User: The target is cysteine dioxygenase from Burkholderiaceae, possibly just one domain of it.

Target sequence: MPKLVACTIIGYAQLTPYFDLKGYMRRWWVRKPKGHDASAAADGRRDTSWGARVHNTLRSDEGRDLHDHPWWSISIVLLGGYWEIMPTEQDQPARLDIQPETSLLRGYRRVWRGPGSIVFRKATDRHRLEIPEGKDSWSLFIMGPWQRNWGFHTPRRWVPWREYINKTTGAA

Starting nanobody sequence: EVQLVESGGGLVQAGGSLRLSCVASGISLSLNNMAWYRQPPGNERDWVATIVLDVALYADSVKGRFTVSRDNAKNTLYLQMNSLEPEDTATYYCWDPLNNIWGQGTLVTVSS

Structure prediction before any mutation:
């Protein structure tokens, strides 16, 4: 990814409306999905078309479990980068004896996504993102319309995201 | 506290030049994107220029006349304004879009 192209995309995106998830991610709409309802923005249920955002990701995903998505997506890394932790094969269940953060164990892989990386993900693909300490990542994120609820793949069961986040933050 | 303080505004004749400064405290500009906006009398703020790392972007109305730069050692953002026109008369603001922090502004008046 040429730095000129990346910085140009970032600079123009910052002229658009944005949505800040404090301490985690800054987001700017490049294209709002049709039907988009800001009152339900965390959920996106009324999005009936594709959309695009620029993301500035400030920290790693919380929790240890991999999550899936409410839509298909295309992610283009503009600046910085992140580690993506995924199952070796997306159609296989996570093994109960392997933790996703250990890249040396069978069943999981850890892949660096640097500037110029183009990643297509099905809604059902599972991952967790890690940001190197003291760094951030900028990406152009294109997503399809809402097609499912999303959640986390724990060793016991799939857990809807609202339930998972309440247990993780509320238990502490 | 994060603060942005603009300076360098004043009265200048059309065709003249002026350099604005924006000094930041409480943050390092080398880690952030920065922008210049201006508010003409009785109008809304208009985008002037943005710098992301070492890449500068400009509004069409100022391209070729204005140059944005920064000095990370002095934690200062600059706007060099050349070939000034009366339509450039405005209060000029610097903005940190990542923290949503605005300066107090500096008035530029361009006489014909």
């Amino acid at each position: 990814m040429p730095k000129l192209v990346a910085c140009t995309i970032i600079g123009y995106a910052q002229l658009t409306p944005y949505f800040d998830l404090k301490g985690y991610m800054r987001r700017w709409w490049v294209r709002k999905p049709k039907g988009h309802d800001a009152s339900a923005a965390a959920d996106g249920r009324r999005d009936t078309s594709w959309g695009a955002r620029v993301h500035n990701t400030l920290r790693s995903d919380e929790g240890r479990d991999l999550h899936d998505h409410p839509w298909w997506s295309i992610s283009i890394v503009l600046l910085g980068g992140y580690w993506e932790i995924m199952p070796t094969e997306q159609d296989q269940p996570a093994r109960l004896d392997i933790q996703p953060e250990t890249s040396l164990l069978r069943g999981y892989r850890r892949v660096w996504r640097g500037p110029g990386s183009i990643v297509f993900r099905k809604a059902t693909d599972r991952h967790r993102l890690e940001i190197p300490e003291g760094k951030d990542s900028w990406s152009l994120f294109i997503m399809g319309p809402w097609q499912r609820n999303w959640g986390f793949h724990t060793p016991r069961r799939w857990v809807p995201w609202r339930e998972y986040i309440n247990k993780t933050t509320g238990a502490a | 506290e994060v603060q942005l303080v603009e300076s360098g505004g004043g009265l200048v004749q059309a065709g003249g030049s002026l350099r604005l400064s924006c000094v930041a405290s409480g943050i390092s500009l080398s880690l952030n994107n920065m922008a210049w906006y201006r508010q003409p009398p009785g109008n809304e703020r208009d985008w002037v220029a943005t710098i992301v790392l070492d890449v500068a972007l400009y509004a069409d109305s100022v391209k070729g006349r204005f140059t944005v730069s920064r000095d990370n050692a002095k934690n200062t953002l600059y706007l060099q304004m050349n070939s000034l026109e009366p339509e450039d008369t405005a209060t000029y603001y610097c903005w940190d879009p990542l923290n949503n922090i605005w300066g107090q502004g500096t008035l530029v008046t361009v006489s014909s």

Expert: Nothing here is measured: all structures and all effects on binding are a model's predictions.

User: The first trial changes the nanobody's Asp54 to Asn and Val55 to Ala, both in CDR2. How does it fare?

Expert: It ranks far worse, so the starting design remains the current lead. Asp54 forms a salt bridge with the target's Lys3, and Val55 rests against the target's helical residues Leu4 and Cys7. Asparagine removes the charge, alanine shrinks the nonpolar surface, and the variant cannot be placed reliably on the target. Either loss could be responsible.

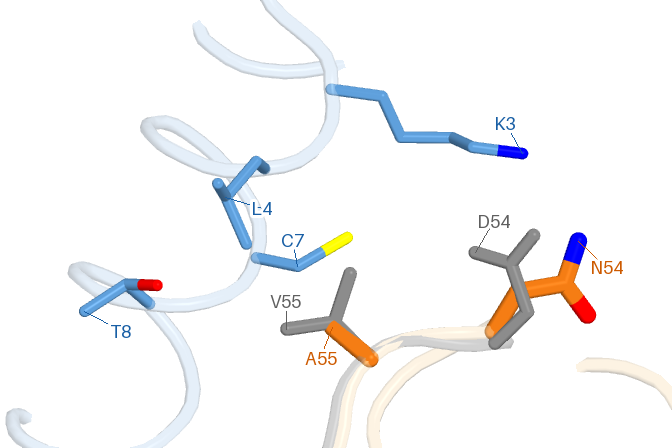
Asp54 to Asn and Val55 to Ala are overlaid on the earlier pose, with old side chains gray, new ones orange, and the target's Lys3, Leu4, Cys7 and Thr8 blue. Only one of the repeated predictions is pictured each time, with dashes for its possible hydrogen bonds; the text counts only contacts that most of the models share.

User: What about Pro97 to Asp with Leu98 to Ile, in CDR3?

Expert: The pair is predicted to weaken binding greatly and is dropped. In the current lead, Pro97 touches the target's Gln14, while Leu98 makes a backbone hydrogen bond to the target's Arg26 and nestles among Arg26, Trp28 and Trp138. The variant has no dependable binding position. A partly buried charge or a leucine replaced by a differently branched side chain might be costly, but this trial cannot separate them.

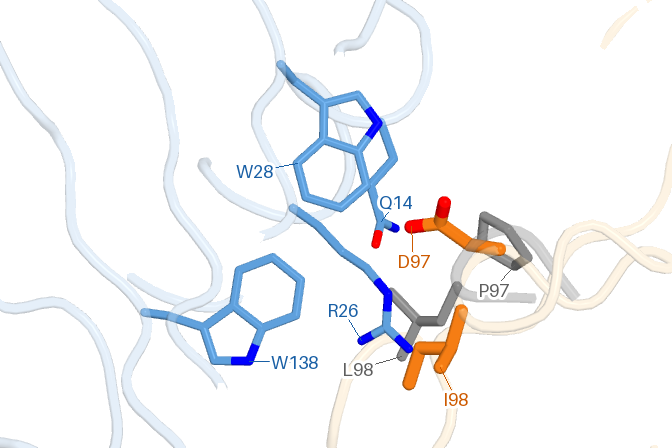
Pro97 to Asp and Leu98 to Ile are laid onto the earlier pose beside the target's Gln14, Arg26, Trp28 and Trp138.

User: And Val52 to Ile alone, in CDR2?

Expert: The modelled interface deteriorates sharply, and valine stays. Val52 sits against the target's Cys7 and Ile10. Isoleucine adds just one carbon, yet the prediction no longer settles on a complex, which suggests there is little spare room against this helix.

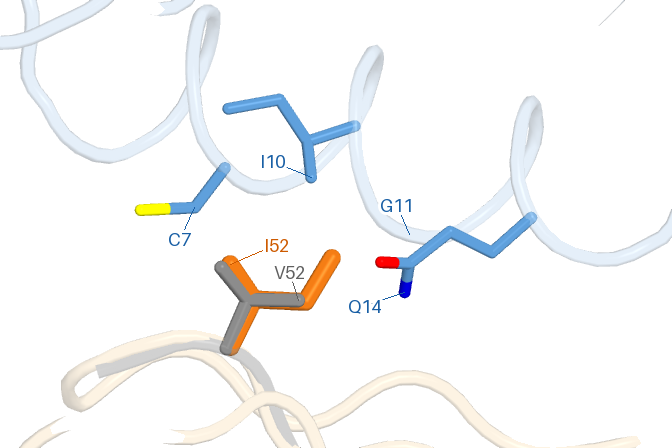
Val52 to Ile is superimposed on the earlier pose near the target's Cys7, Ile10, Gly11 and Gln14.

User: How does Val52 to Tyr do?

Expert: It also ranks far worse, leaving the current lead unchanged. No trustworthy arrangement emerges to show what replaces valine's contacts with the target's Cys7 and Ile10. With both a small enlargement and an aromatic ring faring badly, crowding is a reasonable inference.

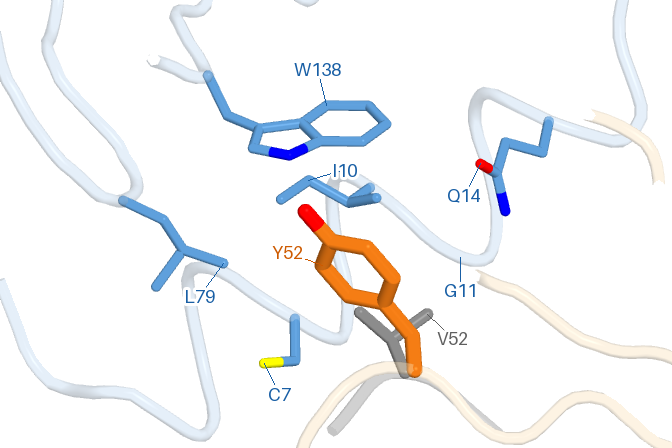
Tyr replaces Val52 on the earlier pose, among the target's Cys7, Ile10, Leu79 and Trp138.

User: Next come Ser30 to Asp in CDR1 and Leu57 to Ala in CDR2. What happens?

Expert: Together they are predicted to weaken binding substantially, and neither is kept. Ser30 has no persistent contact with the target, whereas Leu57 lies across the target's Thr8, Gly11 and Tyr12. Glycine leaves a hollow on a helix that leucine can cover and alanine may not reach. That makes Leu57 to Ala the likelier cause, although the variant's placement is uncertain and the new charge could contribute.

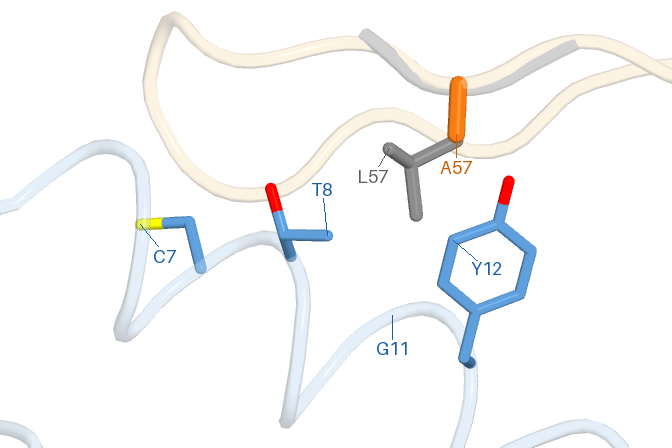
Leu57 to Ala is mapped onto the earlier pose with the target's Cys7, Thr8, Gly11 and Tyr12.

User: What does Leu53 to Ala do, also in CDR2?

Expert: The design ranks far worse, so leucine is retained. Leu53 leans on the target's Lys3 and Cys7, and the alanine variant finds no convincing fit. Leucine's longer hydrocarbon chain probably supplies nonpolar contact that a methyl group cannot.

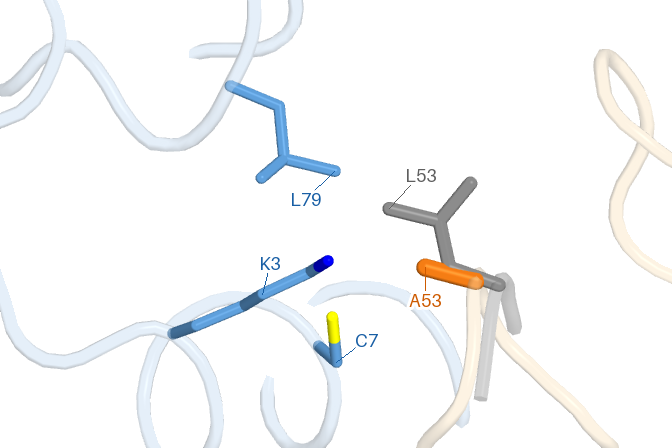
Leu53 to Ala is shown with the target's Lys3, Cys7 and Leu79.

User: How about Leu29 to Phe in CDR1 with Pro97 to Thr in CDR3?

Expert: This ranks better and becomes the current lead, carrying both substitutions forward. Position 29 makes no lasting target contact as either residue. At 97, proline's simple contact with the target's Gln14 gives way to a hydrogen bond from threonine, while the nanobody's framework residue Trp47 loses touch with the target's Tyr12. A polar partner for glutamine's amide plausibly helps, but an indirect effect of Phe29 cannot be excluded.

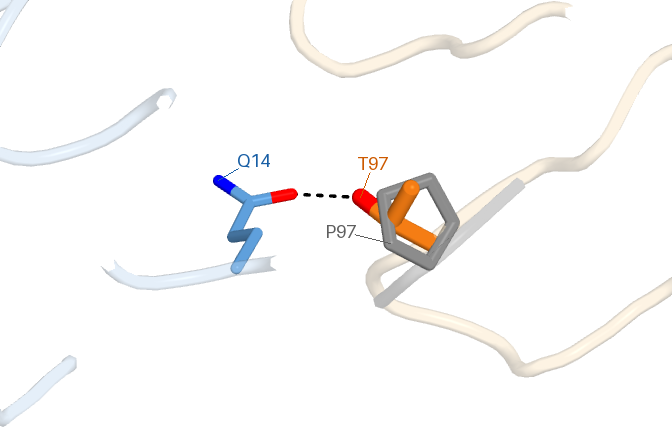
Pro97 to Thr appears next to the target's Gln14.

User: What follows from Asn100 to Arg, in CDR3?

Expert: The modelled interface improves, and this design takes over as the current lead. Asn100 has no consistent partner, but Arg100 lies against Tyr18 on a target strand. Arginine's length and flat guanidinium group suit an aromatic neighbour, which may explain the gain. Meanwhile, Thr97 still touches the target's Gln14 but loses its hydrogen bond, so that bond seems dispensable.

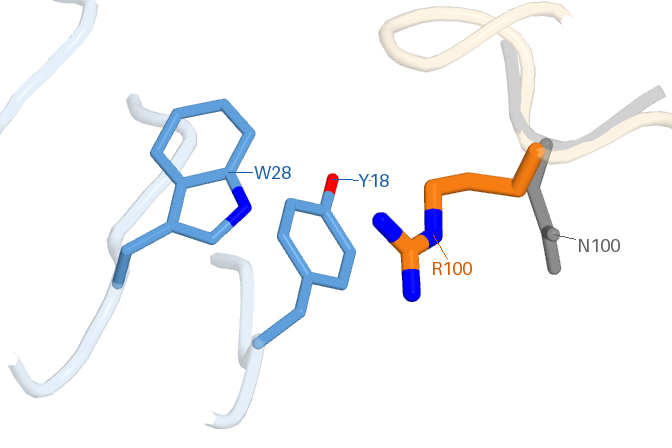
Asn100 to Arg is drawn with the target's Tyr18 and Trp28.

User: And Leu98 to Trp, in the same loop?

Expert: It is predicted to weaken binding, so Leu98 stays. Tryptophan preserves the backbone hydrogen bond and contact with the target's Arg26, but trades the target's Trp28 and Trp138 for its Leu58. The large, rigid ring apparently cannot settle against those tryptophans as leucine does.

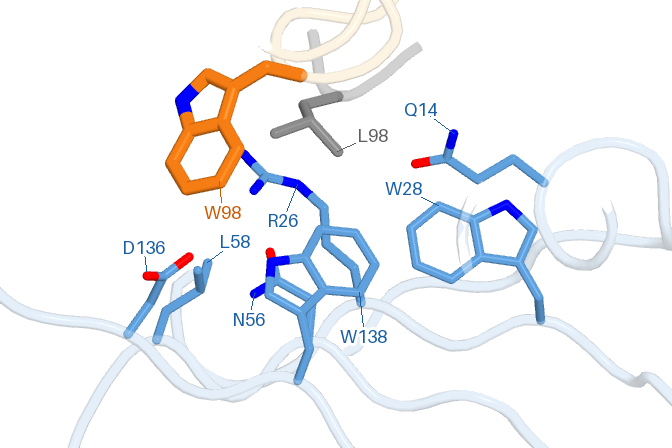
Leu98 to Trp is shown amid the target's Arg26, Trp28, Leu58 and Trp138.

User: What is the result of Thr97 to Gly?

Expert: The variant ranks far worse and is set aside. Threonine contacts the target's Gln14, whereas with glycine the nanobody has no well-defined position on the target. Removing the side chain may both sacrifice that contact and loosen the loop that presents Leu98.

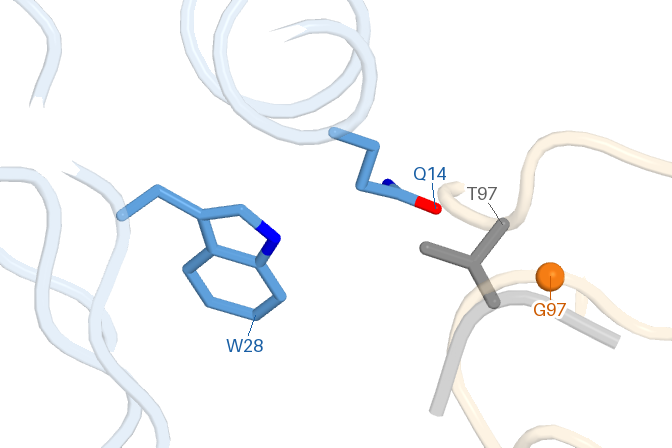
Thr97 to Gly is seen beside the target's Gln14 and Trp28.

User: Back in CDR2, how does Val55 to Phe compare?

Expert: The modelled interface deteriorates severely, and the current lead stands. Valine fits against the target's Leu4 and Cys7, but phenylalanine yields no reliable complex. Both are hydrophobic, so size or shape is the likely problem. The earlier alanine result is compatible with a need for valine's size, though Asp54 changes in that trial too.

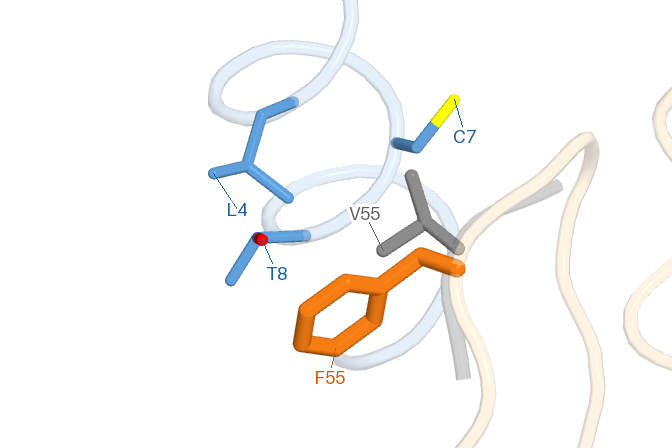
Val55 to Phe is pictured with the target's Leu4, Cys7 and Thr8.

User: What about Thr97 to Ser?

Expert: The ranking is essentially unchanged, and the current lead keeps threonine. Serine maintains the contact with the target's Gln14 and adds a hydrogen bond to it, without a clear benefit. Threonine's methyl group therefore looks unnecessary, while the glycine result suggests that some side chain is needed.

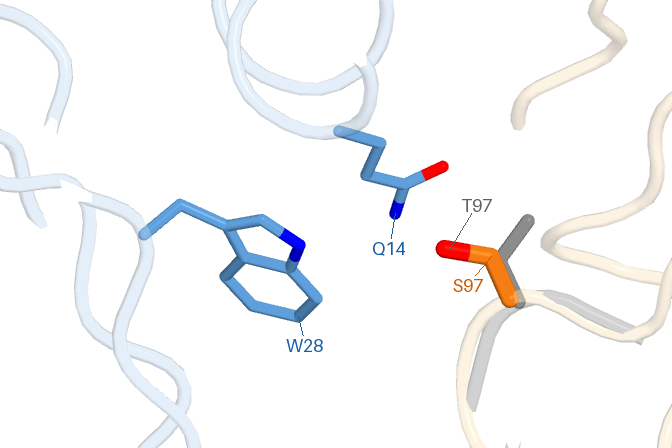
Thr97 to Ser is displayed near the target's Gln14 and Trp28.

User: How does Arg100 to Leu turn out?

Expert: It is predicted to weaken binding markedly, so arginine remains. Where arginine lies against the target's Tyr18, leucine only grazes it. Shorter reach and loss of charge may both matter. The contacts don't fully explain so large a drop, since the earlier asparagine does not engage that tyrosine either.

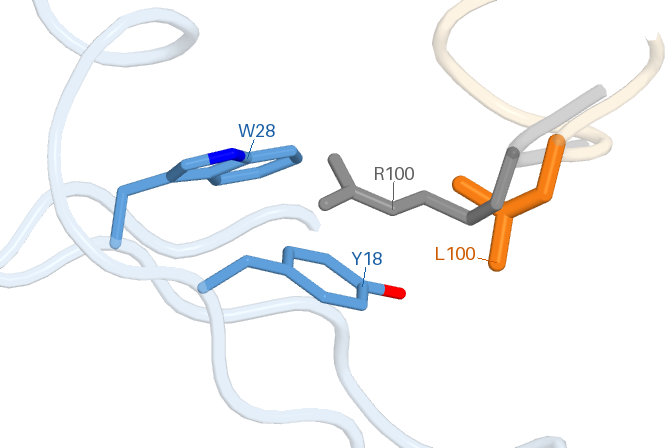
Arg100 to Leu is shown alongside the target's Tyr18 and Trp28.

User: And Arg100 to Ile?

Expert: This ranks far worse than the current lead and is not kept. Isoleucine scarcely reaches the target's Tyr18, the nanobody shifts, and its Leu98 loses contact with the target's Trp28. Taken with leucine, this suggests that a shorter, purely nonpolar side chain is a poor substitute for arginine here.

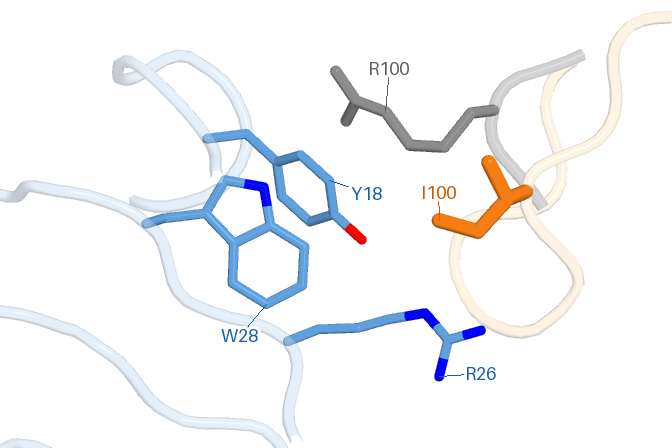
Arg100 to Ile appears with the target's Tyr18, Arg26 and Trp28.

User: What does Leu98 to Tyr give?

Expert: The modelled interface deteriorates, and leucine is kept. Tyrosine holds the backbone hydrogen bond and contact with the target's Arg26 but loses Trp28 and Trp138. A new contact between the nanobody's Leu53 and the target's Leu79 evidently does not compensate. Both aromatic substitutions at 98 give up the same tryptophans, pointing to leucine's fit against them as its advantage.

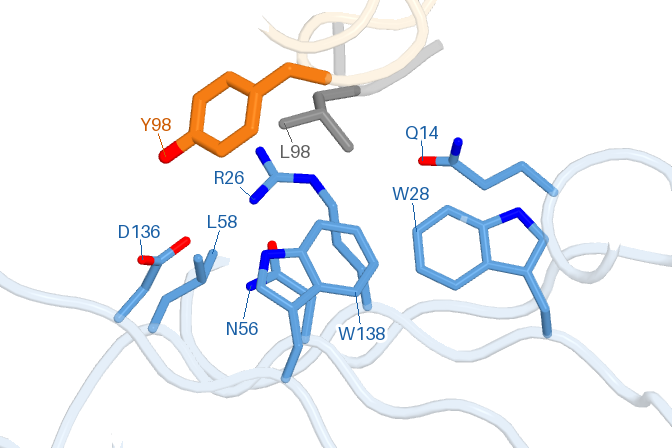
Leu98 to Tyr is drawn among the target's Arg26, Trp28, Leu58 and Trp138.

User: Which design is best overall?

Expert: The one combining Leu29 to Phe, Pro97 to Thr and Asn100 to Arg. It ranks far better than the start, and its interface is predicted with confidence.

Final sequence: EVQLVESGGGLVQAGGSLRLSCVASGISFSLNNMAWYRQPPGNERDWVATIVLDVALYADSVKGRFTVSRDNAKNTLYLQMNSLEPEDTATYYCWDTLNRIWGQGTLVTVSS

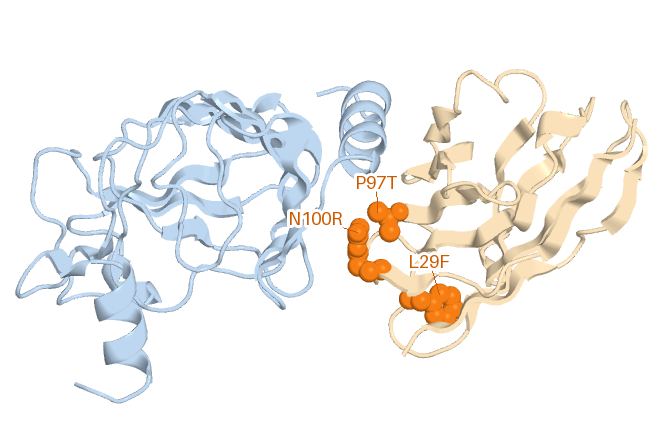
The whole final complex is shown with the target pale blue, the nanobody pale orange and the side chains that differ from the start as orange spheres.

User: What does this target want from a binder?

Expert: Along the target's helical surface, the predictions favor aliphatic side chains of closely matched size. The nanobody's Val52, Leu53 and Val55 gather around the target's Cys7, its Leu57 covers the target's Thr8, Gly11 and Tyr12, and framework Trp47 adds an aromatic contact with the target's Leu15. Asp54's starting salt bridge is absent from the final interface, so its importance is unresolved.

At the target's Gln14, they favor small polar partners: the nanobody's Asn33 supplies a hydrogen bond, and threonine or serine serves at 97. On the target's strands, they favor leucine at nanobody position 98, against Arg26, Trp28 and Trp138, and arginine at 100, reaching Tyr18.

The predictions argue against enlarging Val52, trimming Leu53, placing aromatic rings at 55 or 98, using glycine at 97, or putting leucine or isoleucine at 100. Alanine at 55 or 57, aspartate at 97 and isoleucine at 98 also warrant caution, though each appears only alongside another substitution.